Scientist: The target is the arginine repressor from Alloprevotella tannerae.

Target sequence: MKAPRLDALRVILSNRTSATQADLLRELADAGFSVSQPTLSHDLRSLGAAKIRTREGFQYILPQRDTYQRTVAPEVLPEYLRNSGLAEVRKSGNLLVLHTRPGYARGLAADIDISHMPSVAGTIAGYDTIFVARLDGKTEQELIDDLAELLPALKSIHF

Starting minibinder: MTAEELKAEETEINGFYSGILGELDDIMDNGPEELKDAALVLFNEVYAILIELDAYYEREYAALQ

A model of the two together, with the target as the first chain:
């Protein structure tokens, strides 16, 4: 019953602003799926769900990028994507903004910092976002090239 | 280690960390307002540990094949 349960959970997450796993357990039970909290927690991670604070309170959301990965087993993804957690890249002034899968931001930022890349002045990591500060005198392309040694996916991403 | 032993270990660890997530959820929902942002930070750290444990156990099961 795992696939129907995950489909029900996707619907619940898409249609509601549920705040806690206890709330989600009740909604799954109402949909005919009685599971333990550890099972629900694992299901949420399998879907790539993240917990955030909004104006309405705390809620679980599904990453937009992860939607077309829901039917593909994780082992189908290239190793560097599974392990890096990188989901999206944007630029803003001298910052390169890296969006990660839930929980990956701090680890990835640490990896960037210990690499001592000549184009990187430093990083700041939040929950799912890294600001990478470009060193004065370096180009955006030099920054991308340096980061691409750690994150090969950057070679194919358009800004 | 056998597959049964590995599964028992995974189940115990998931239960432990999922319990912590439940406590942090309760703080975010019912706790003092000044603690709620800190509770979310801790929640996400524990959630990240569980993501890493998922990857760890996936590799250990593959090694038994």
């Amino acid at each position: 019953m795992k696939a129907p349960r995950l489909d029900a959970l996707r619907v619940i997450l898409s249609n509601r602003t549920s705040a806690t796993q206890a709330d989600l357990l009740r909604e799954l039970a109402d949909a005919g799926f009685s599971v333990s909290q550890p099972t629900l927690s694992h299901d949420l991670r399998s879907l790539g769900a993240a917990k955030i604070r909004t104006r309405e309170g705390f809620q679980y959301i599904l990453p937009q990028r992860d939607t077309y990965q829901r039917t593909v087993a994780p082992e189908v993804l290239p190793e560097y994507l599974r392990n890096s957690g990188l989901a999206e890249v944007r630029k803003s002034g001298n910052l390169l903004v890296l969006h990660t899968r839930p929980g990956y931001a701090r680890g990835l930022a640490a990896d960037i910092d210990i690499s001592h890349m000549p184009s990187v002045a430093g990083t700041i990591a939040g929950y799912d976002t890294i600001f990478v500060a470009r060193l004065d005198g370096k180009t955006e392309q030099e920054l991308i090239d340096d980061l691409a040694e750690l994150l090969p996916a950057l070679k194919s991403i358009h800004f | 280690m056998t597959a049964e032993e590995l599964k028992a270990e995974e189940t115990e660890i998931n239960g432990f960390y999922s319990g912590i997530l439940g406590e942090l959820d309760d703080i975010m929902d019912n706790g003092p307002e000044e603690l709620k942002d800190a509770a979310l930070v801790l929640f996400n750290e524990v959630y990240a540990i569980l993501i890493e444990l998922d990857a760890y156990y996936e590799r250990e099961y593959a090694a038994l094949q």

Colleague: All structures and binding effects here are computed predictions, untested by experiment.

Scientist: What does changing the binder's leucine 50 to phenylalanine do?

Colleague: Leu50 rests against target Arg45. Computed binding falls sharply, and no reliable bound arrangement emerges. The rigid ring may not fit where leucine does.

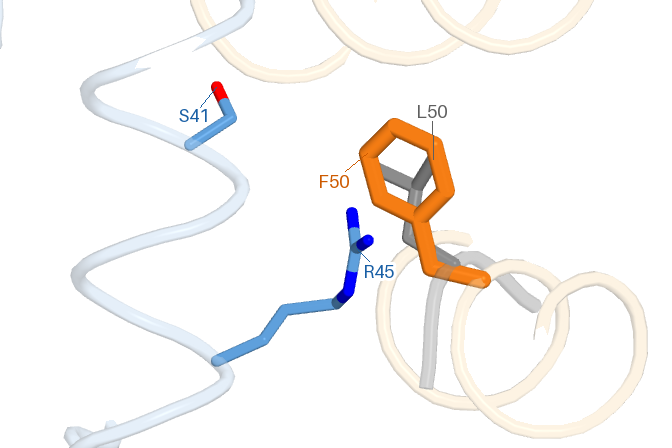
Leucine 50 to phenylalanine near target Ser41 and Arg45, with the old side chain gray, the new one orange and target residues blue. These views use one predicted model apiece and draw its polar contacts as dashes; the description keeps to bonds found in a majority of the models.

Scientist: What about the binder's lysine 36 to arginine with leucine 40 to methionine?

Colleague: Both original residues touch target Phe58, and the leucine also meets target Lys51. The design ranks worse. Its placement is uncertain, so contacts cannot say which replacement is responsible.

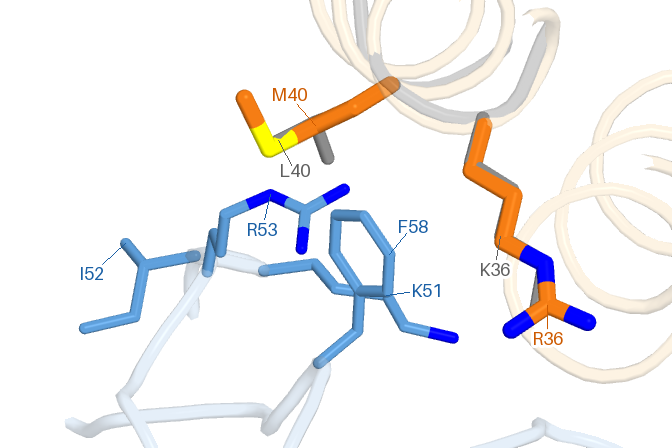
Lysine 36 to arginine and leucine 40 to methionine, near target Lys51, Arg53 and Phe58.

Scientist: And aspartate 37 to glutamate, in the binder's second helix?

Colleague: Asp37 lies against target Arg53 in a salt bridge. The ranking is about unchanged. Glutamate keeps the bridge, so its extra length apparently adds little, and the starting design remains the current lead.

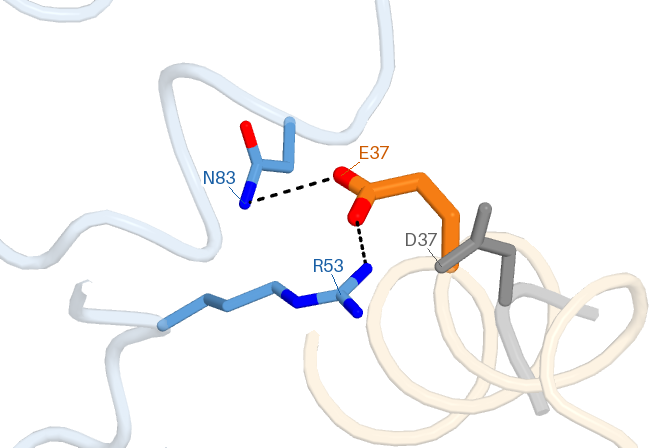
Aspartate 37 to glutamate, with target Arg53 and Asn83.

Scientist: Suppose the binder takes aspartate 25 to glutamate and aspartate 37 to serine.

Colleague: Asp25, in the first helix, touches target Thr20, hydrogen-bonds to the target's Gln21 backbone and pairs with its Lys51. Asp37 pairs with target Arg53. This design ranks far better and becomes the current lead.

Glu25 keeps those contacts, nestles against target Gln21 and Lys51, and adds a hydrogen bond to target Tyr60. Ser37 hydrogen-bonds to target Arg53, while binder Asp29 leaves target Thr20 and sits near the like-charged target Asp23. Glutamate's longer reach plausibly helps, but neither replacement is tested alone.

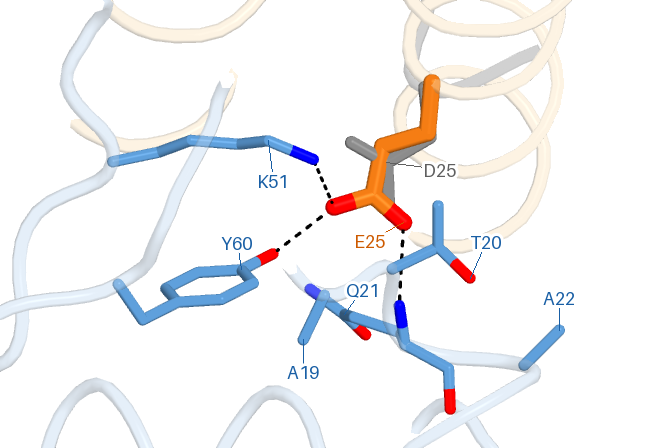
Aspartate 25 to glutamate, among target Thr20, Gln21, Lys51 and Tyr60.

Scientist: From there, what about glutamate 25 to aspartate with methionine 28 to glutamine?

Colleague: Binder Glu25 holds that polar network, and Met28 leans on target Lys51 and Phe58. Computed binding drops steeply. Asp25 loses the bond to target Tyr60, while Gln28 keeps both neighbors and hydrogen-bonds to the lysine. Shorter reach, a polar amide beside an aromatic ring, or both could be costly.

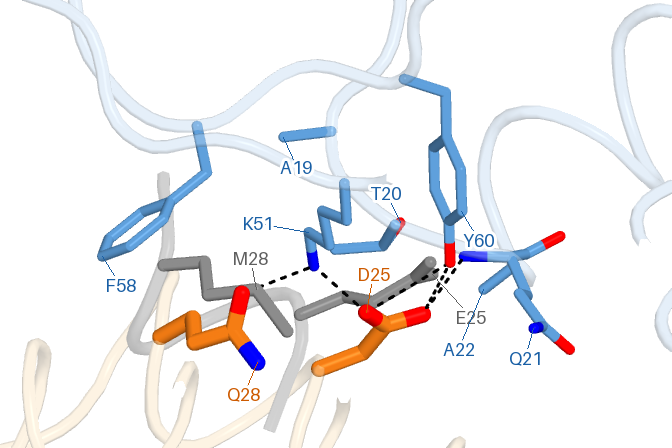
Glutamate 25 to aspartate and methionine 28 to glutamine, near target Lys51, Phe58 and Tyr60.

Scientist: How do methionine 28 to valine and isoleucine 51 to tryptophan fare together?

Colleague: Binder Met28 contacts target Lys51 and Phe58, and Ile51 contacts target Arg45. The design ranks far lower, with no dependable model of the complex. Valine is short and less suited to helices, while tryptophan may be too bulky. Either could contribute.

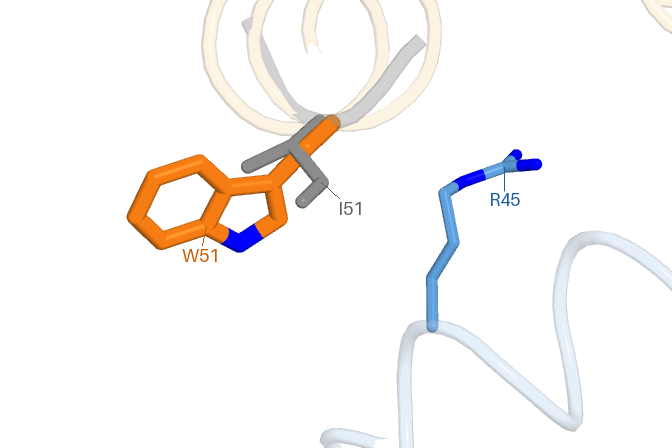
Isoleucine 51 to tryptophan beside target Arg45, overlaid on the earlier design's pose.

Scientist: And aspartate 29 to glutamate with phenylalanine 43 to histidine?

Colleague: Binder Asp29 is near target Asp23, and Phe43 presses against target Lys51 and Tyr60. Computed binding goes far down, and the binder's position is unclear. Glutamate retains the negative charge, and histidine may weaken a hydrophobic contact, but their effects cannot be separated.

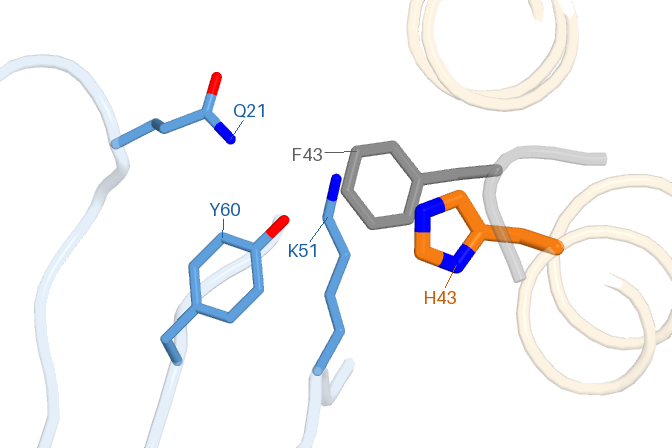
Phenylalanine 43 to histidine, with target Gln21, Lys51 and Tyr60.

Scientist: What happens with glycine 15 to arginine and glutamate 25 to glutamine?

Colleague: Binder Gly15 only grazes target Pro38, whereas Glu25 bonds to target Gln21, Lys51 and Tyr60. The pair ranks much worse and yields no trustworthy placement. Neutral glutamine cannot form the salt bridge, and arginine might crowd the interface.

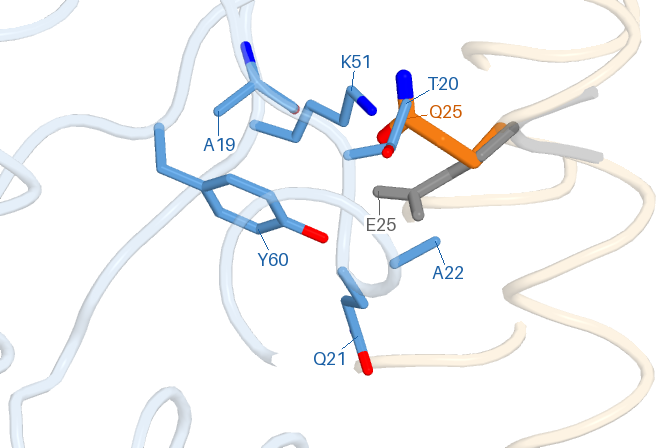
Glutamate 25 to glutamine near target Gln21, Lys51 and Tyr60, overlaid on the earlier design's pose.

Scientist: What about the binder's tyrosine 47 to tryptophan?

Colleague: Tyr47, in the second helix, lies on target Arg45 and hydrogen-bonds to the backbone of target Leu44, Arg45 and Ala49. Computed binding goes up, making this the current lead. Trp47 keeps only the Ala49 bond but rests against both Leu44 and Arg45. The broader ring's packing probably outweighs the lost hydrogen bonds.

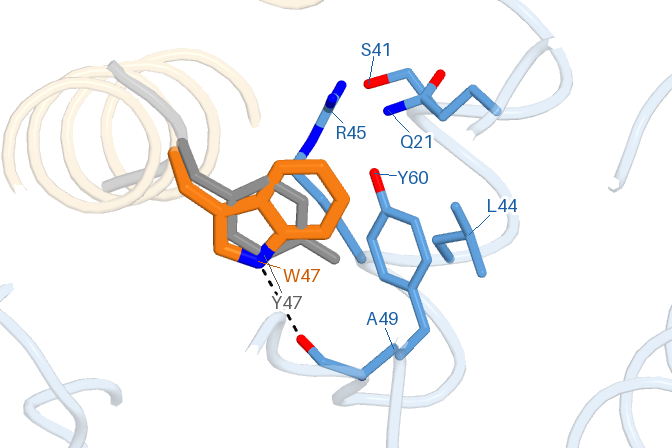
Tyrosine 47 to tryptophan near target Leu44, Arg45 and Ala49, with the old binder overlaid on the new pose.

Scientist: And alanine 48 to serine?

Colleague: Binder Ala48 just brushes target Tyr104. The design ranks about level, so alanine stays. Serine finds no lasting partner, suggesting that this position contributes little.

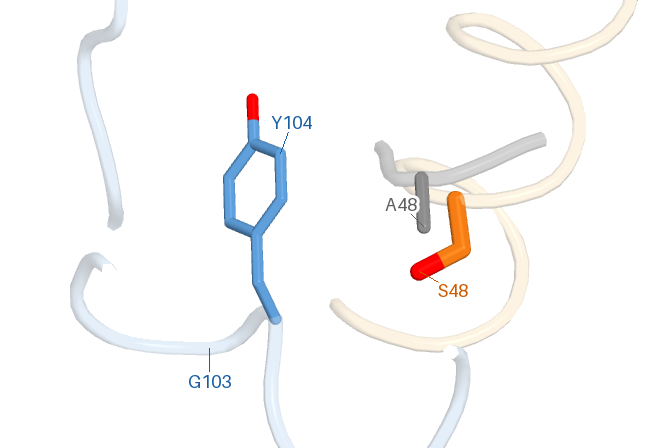
Alanine 48 to serine, with target Gly103 and Tyr104.

Scientist: How about alanine 3 to isoleucine with lysine 36 to arginine?

Colleague: Binder Ala3 has no stable target contact, and Lys36 lies along target Phe58. Computed binding holds roughly steady, and neither replacement is kept. Ile3 stays unengaged and Arg36 still meets Phe58, though binder Glu45 loses its salt bridge to target Arg106. Arginine seems tolerable here, which casts some suspicion on the methionine at 40 that accompanies it earlier.

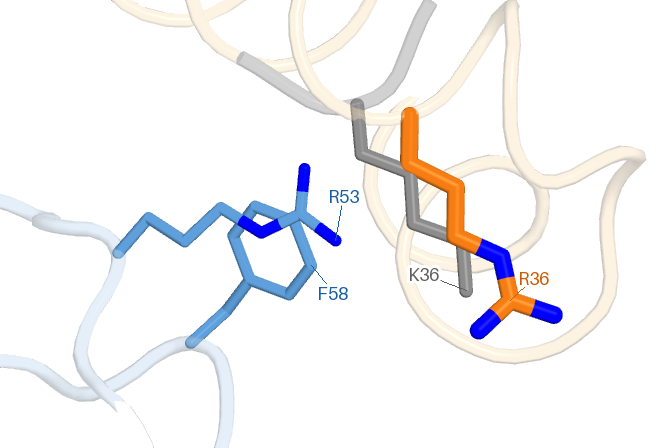
Lysine 36 to arginine, beside target Arg53 and Phe58.

Scientist: What does aspartate 54 to phenylalanine do?

Colleague: Binder Asp54 forms a salt bridge with target Arg45. The design ranks far lower, without a convincing bound structure. Losing the charge pair is a likely cause, and the added bulk may matter too.

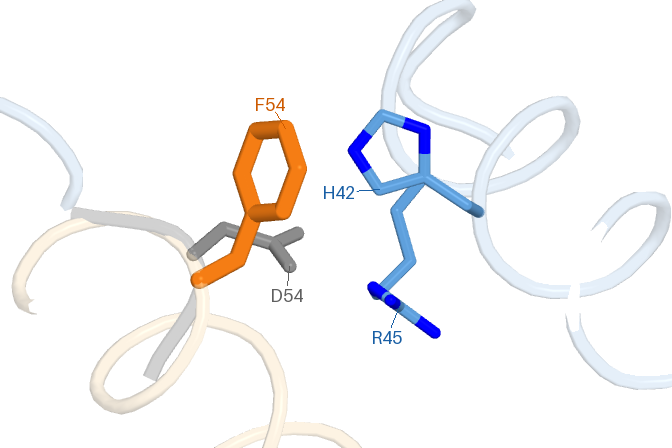
Aspartate 54 to phenylalanine near target His42 and Arg45, overlaid on the earlier design's pose.

Scientist: And the binder's leucine 40 to phenylalanine?

Colleague: The leucine covers the target's strand residues Lys51, Ile52, Arg53 and Phe58. Computed binding is essentially unchanged, so leucine stays. Phe40 keeps these contacts and reaches target Tyr127, while binder Glu25 settles against target Tyr60. There seems to be room for a ring, though the added contacts bring no clear gain.

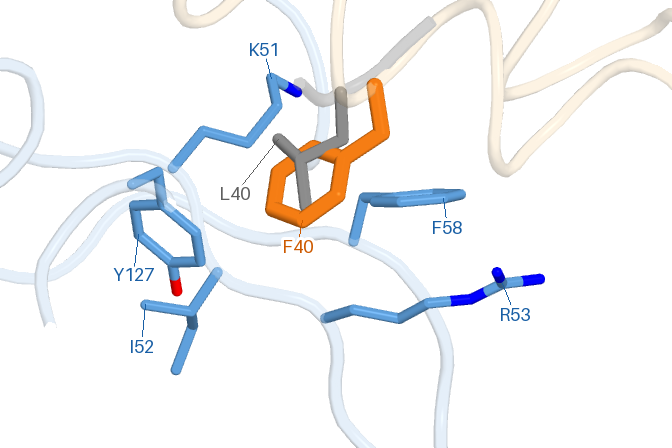
Leucine 40 to phenylalanine, among target Lys51, Ile52, Arg53, Phe58 and Tyr127.

Scientist: What about leucine 40 to alanine with valine 41 to isoleucine?

Colleague: Binder Leu40 covers that same patch, while Val41 has no consistent target partner. The design ranks lower. Ala40 reaches only target Phe58, Ile41 stays unengaged, and binder Lys36 loses its hold on Phe58. Binder Glu25 and Asp29 gain packing against target Tyr60 and Thr20, respectively, but probably too little to offset the uncovered strands.

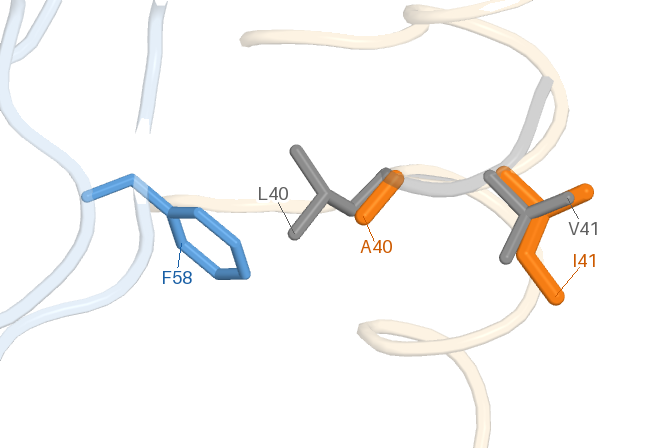
Leucine 40 to alanine and valine 41 to isoleucine with target Phe58, the old binder overlaid on the new pose.

Scientist: Suppose the binder takes asparagine 14 to aspartate and leucine 21 to tryptophan.

Colleague: Asn14 hydrogen-bonds to target Arg45, and Leu21 skims target Gln21 and Ser41. Computed binding goes down sharply. Yet Asp14 gains a salt bridge to Arg45, and Trp21 contacts target Gln21, Gln37, Leu40, Ser41 and Leu44. Meanwhile, the binder's own Leu40 loses target Lys51, Ile52 and Arg53. The large ring may lever the binder off the strands, although the aspartate's share is unknown.

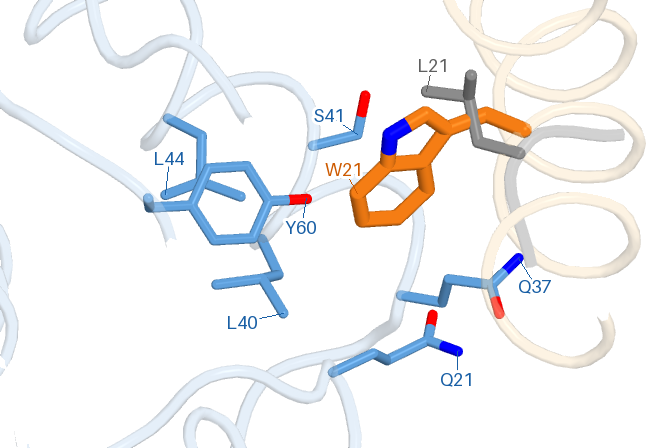
Leucine 21 to tryptophan near target Gln21, Gln37, Leu40, Ser41 and Leu44, with the old binder overlaid on the new pose.

Scientist: How does methionine 28 to glycine fare?

Colleague: Binder Met28 spans target Lys51 and Phe58. This design ranks much worse. Gly28 scarcely reaches Phe58, so lost packing is a likely reason, perhaps compounded by glycine loosening the helix.

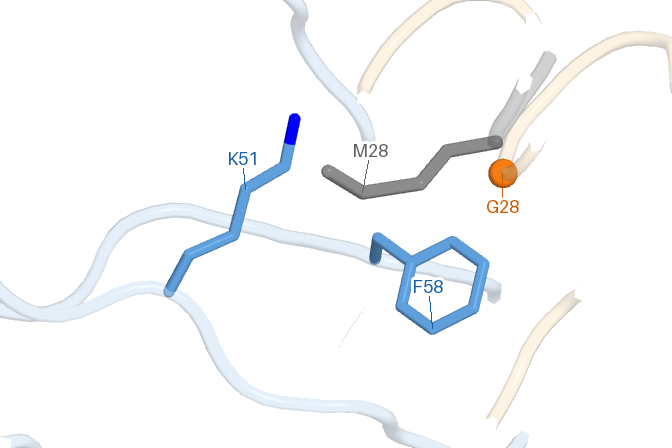
Methionine 28 to glycine, beside target Lys51 and Phe58.

Scientist: And glutamate 25 to arginine with lysine 36 to histidine?

Colleague: Binder Glu25 engages target Thr20, Gln21, Lys51 and Tyr60, and Lys36 touches target Phe58. Computed binding falls a long way, and the complex has no reliable geometry. Arginine would plausibly repel target Lys51, though histidine may contribute as well.

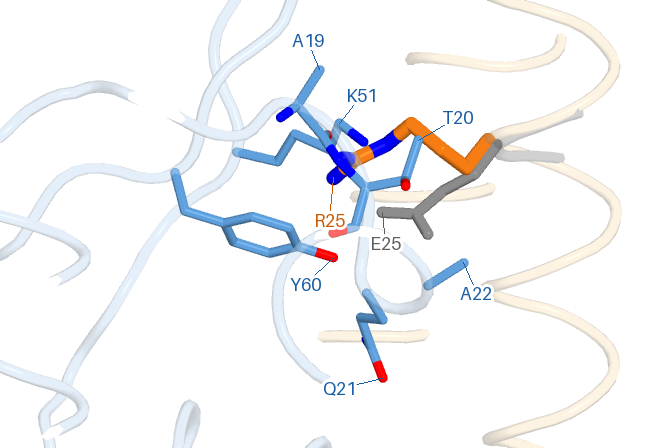
Glutamate 25 to arginine near target Thr20, Gln21, Lys51 and Tyr60, overlaid on the earlier design's pose.

Scientist: Which design ranks highest overall?

Colleague: The one carrying aspartate 25 to glutamate, aspartate 37 to serine and tyrosine 47 to tryptophan. It ranks far above the start, with a confidently predicted interface.

Its sequence: MTAEELKAEETEINGFYSGILGELEDIMDNGPEELKSAALVLFNEVWAILIELDAYYEREYAALQ

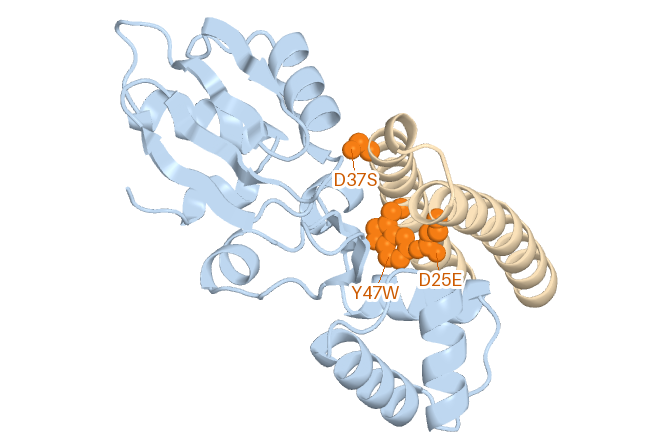
The whole final complex, with the target pale blue, the binder pale orange and side chains that differ from the start as orange spheres.

Scientist: So what does this target want from a binder?

Colleague: The predictions favor acids facing its basic residues, with hydrophobic packing alongside. Around target Lys51, that means a glutamate at binder position 25, long enough to reach target Tyr60 too. Binder Met28, Phe43 and leucine or phenylalanine at 40 cover the target's strands, and serine at 37 appears sufficient beside target Arg53. Around target Arg45, the predictions favor binder Trp47, the acid Asp54 and the aliphatic Leu50 and Ile51.

They disfavor stripping the side chain from 28 or placing phenylalanine at 50 or 54. Paired replacements also warn, less conclusively, against losing the charge at 25, alanine or methionine at 40, histidine at 43, and tryptophan at 21 or 51. Extra contacts alone do not ensure higher computed binding, especially when existing packing is lost.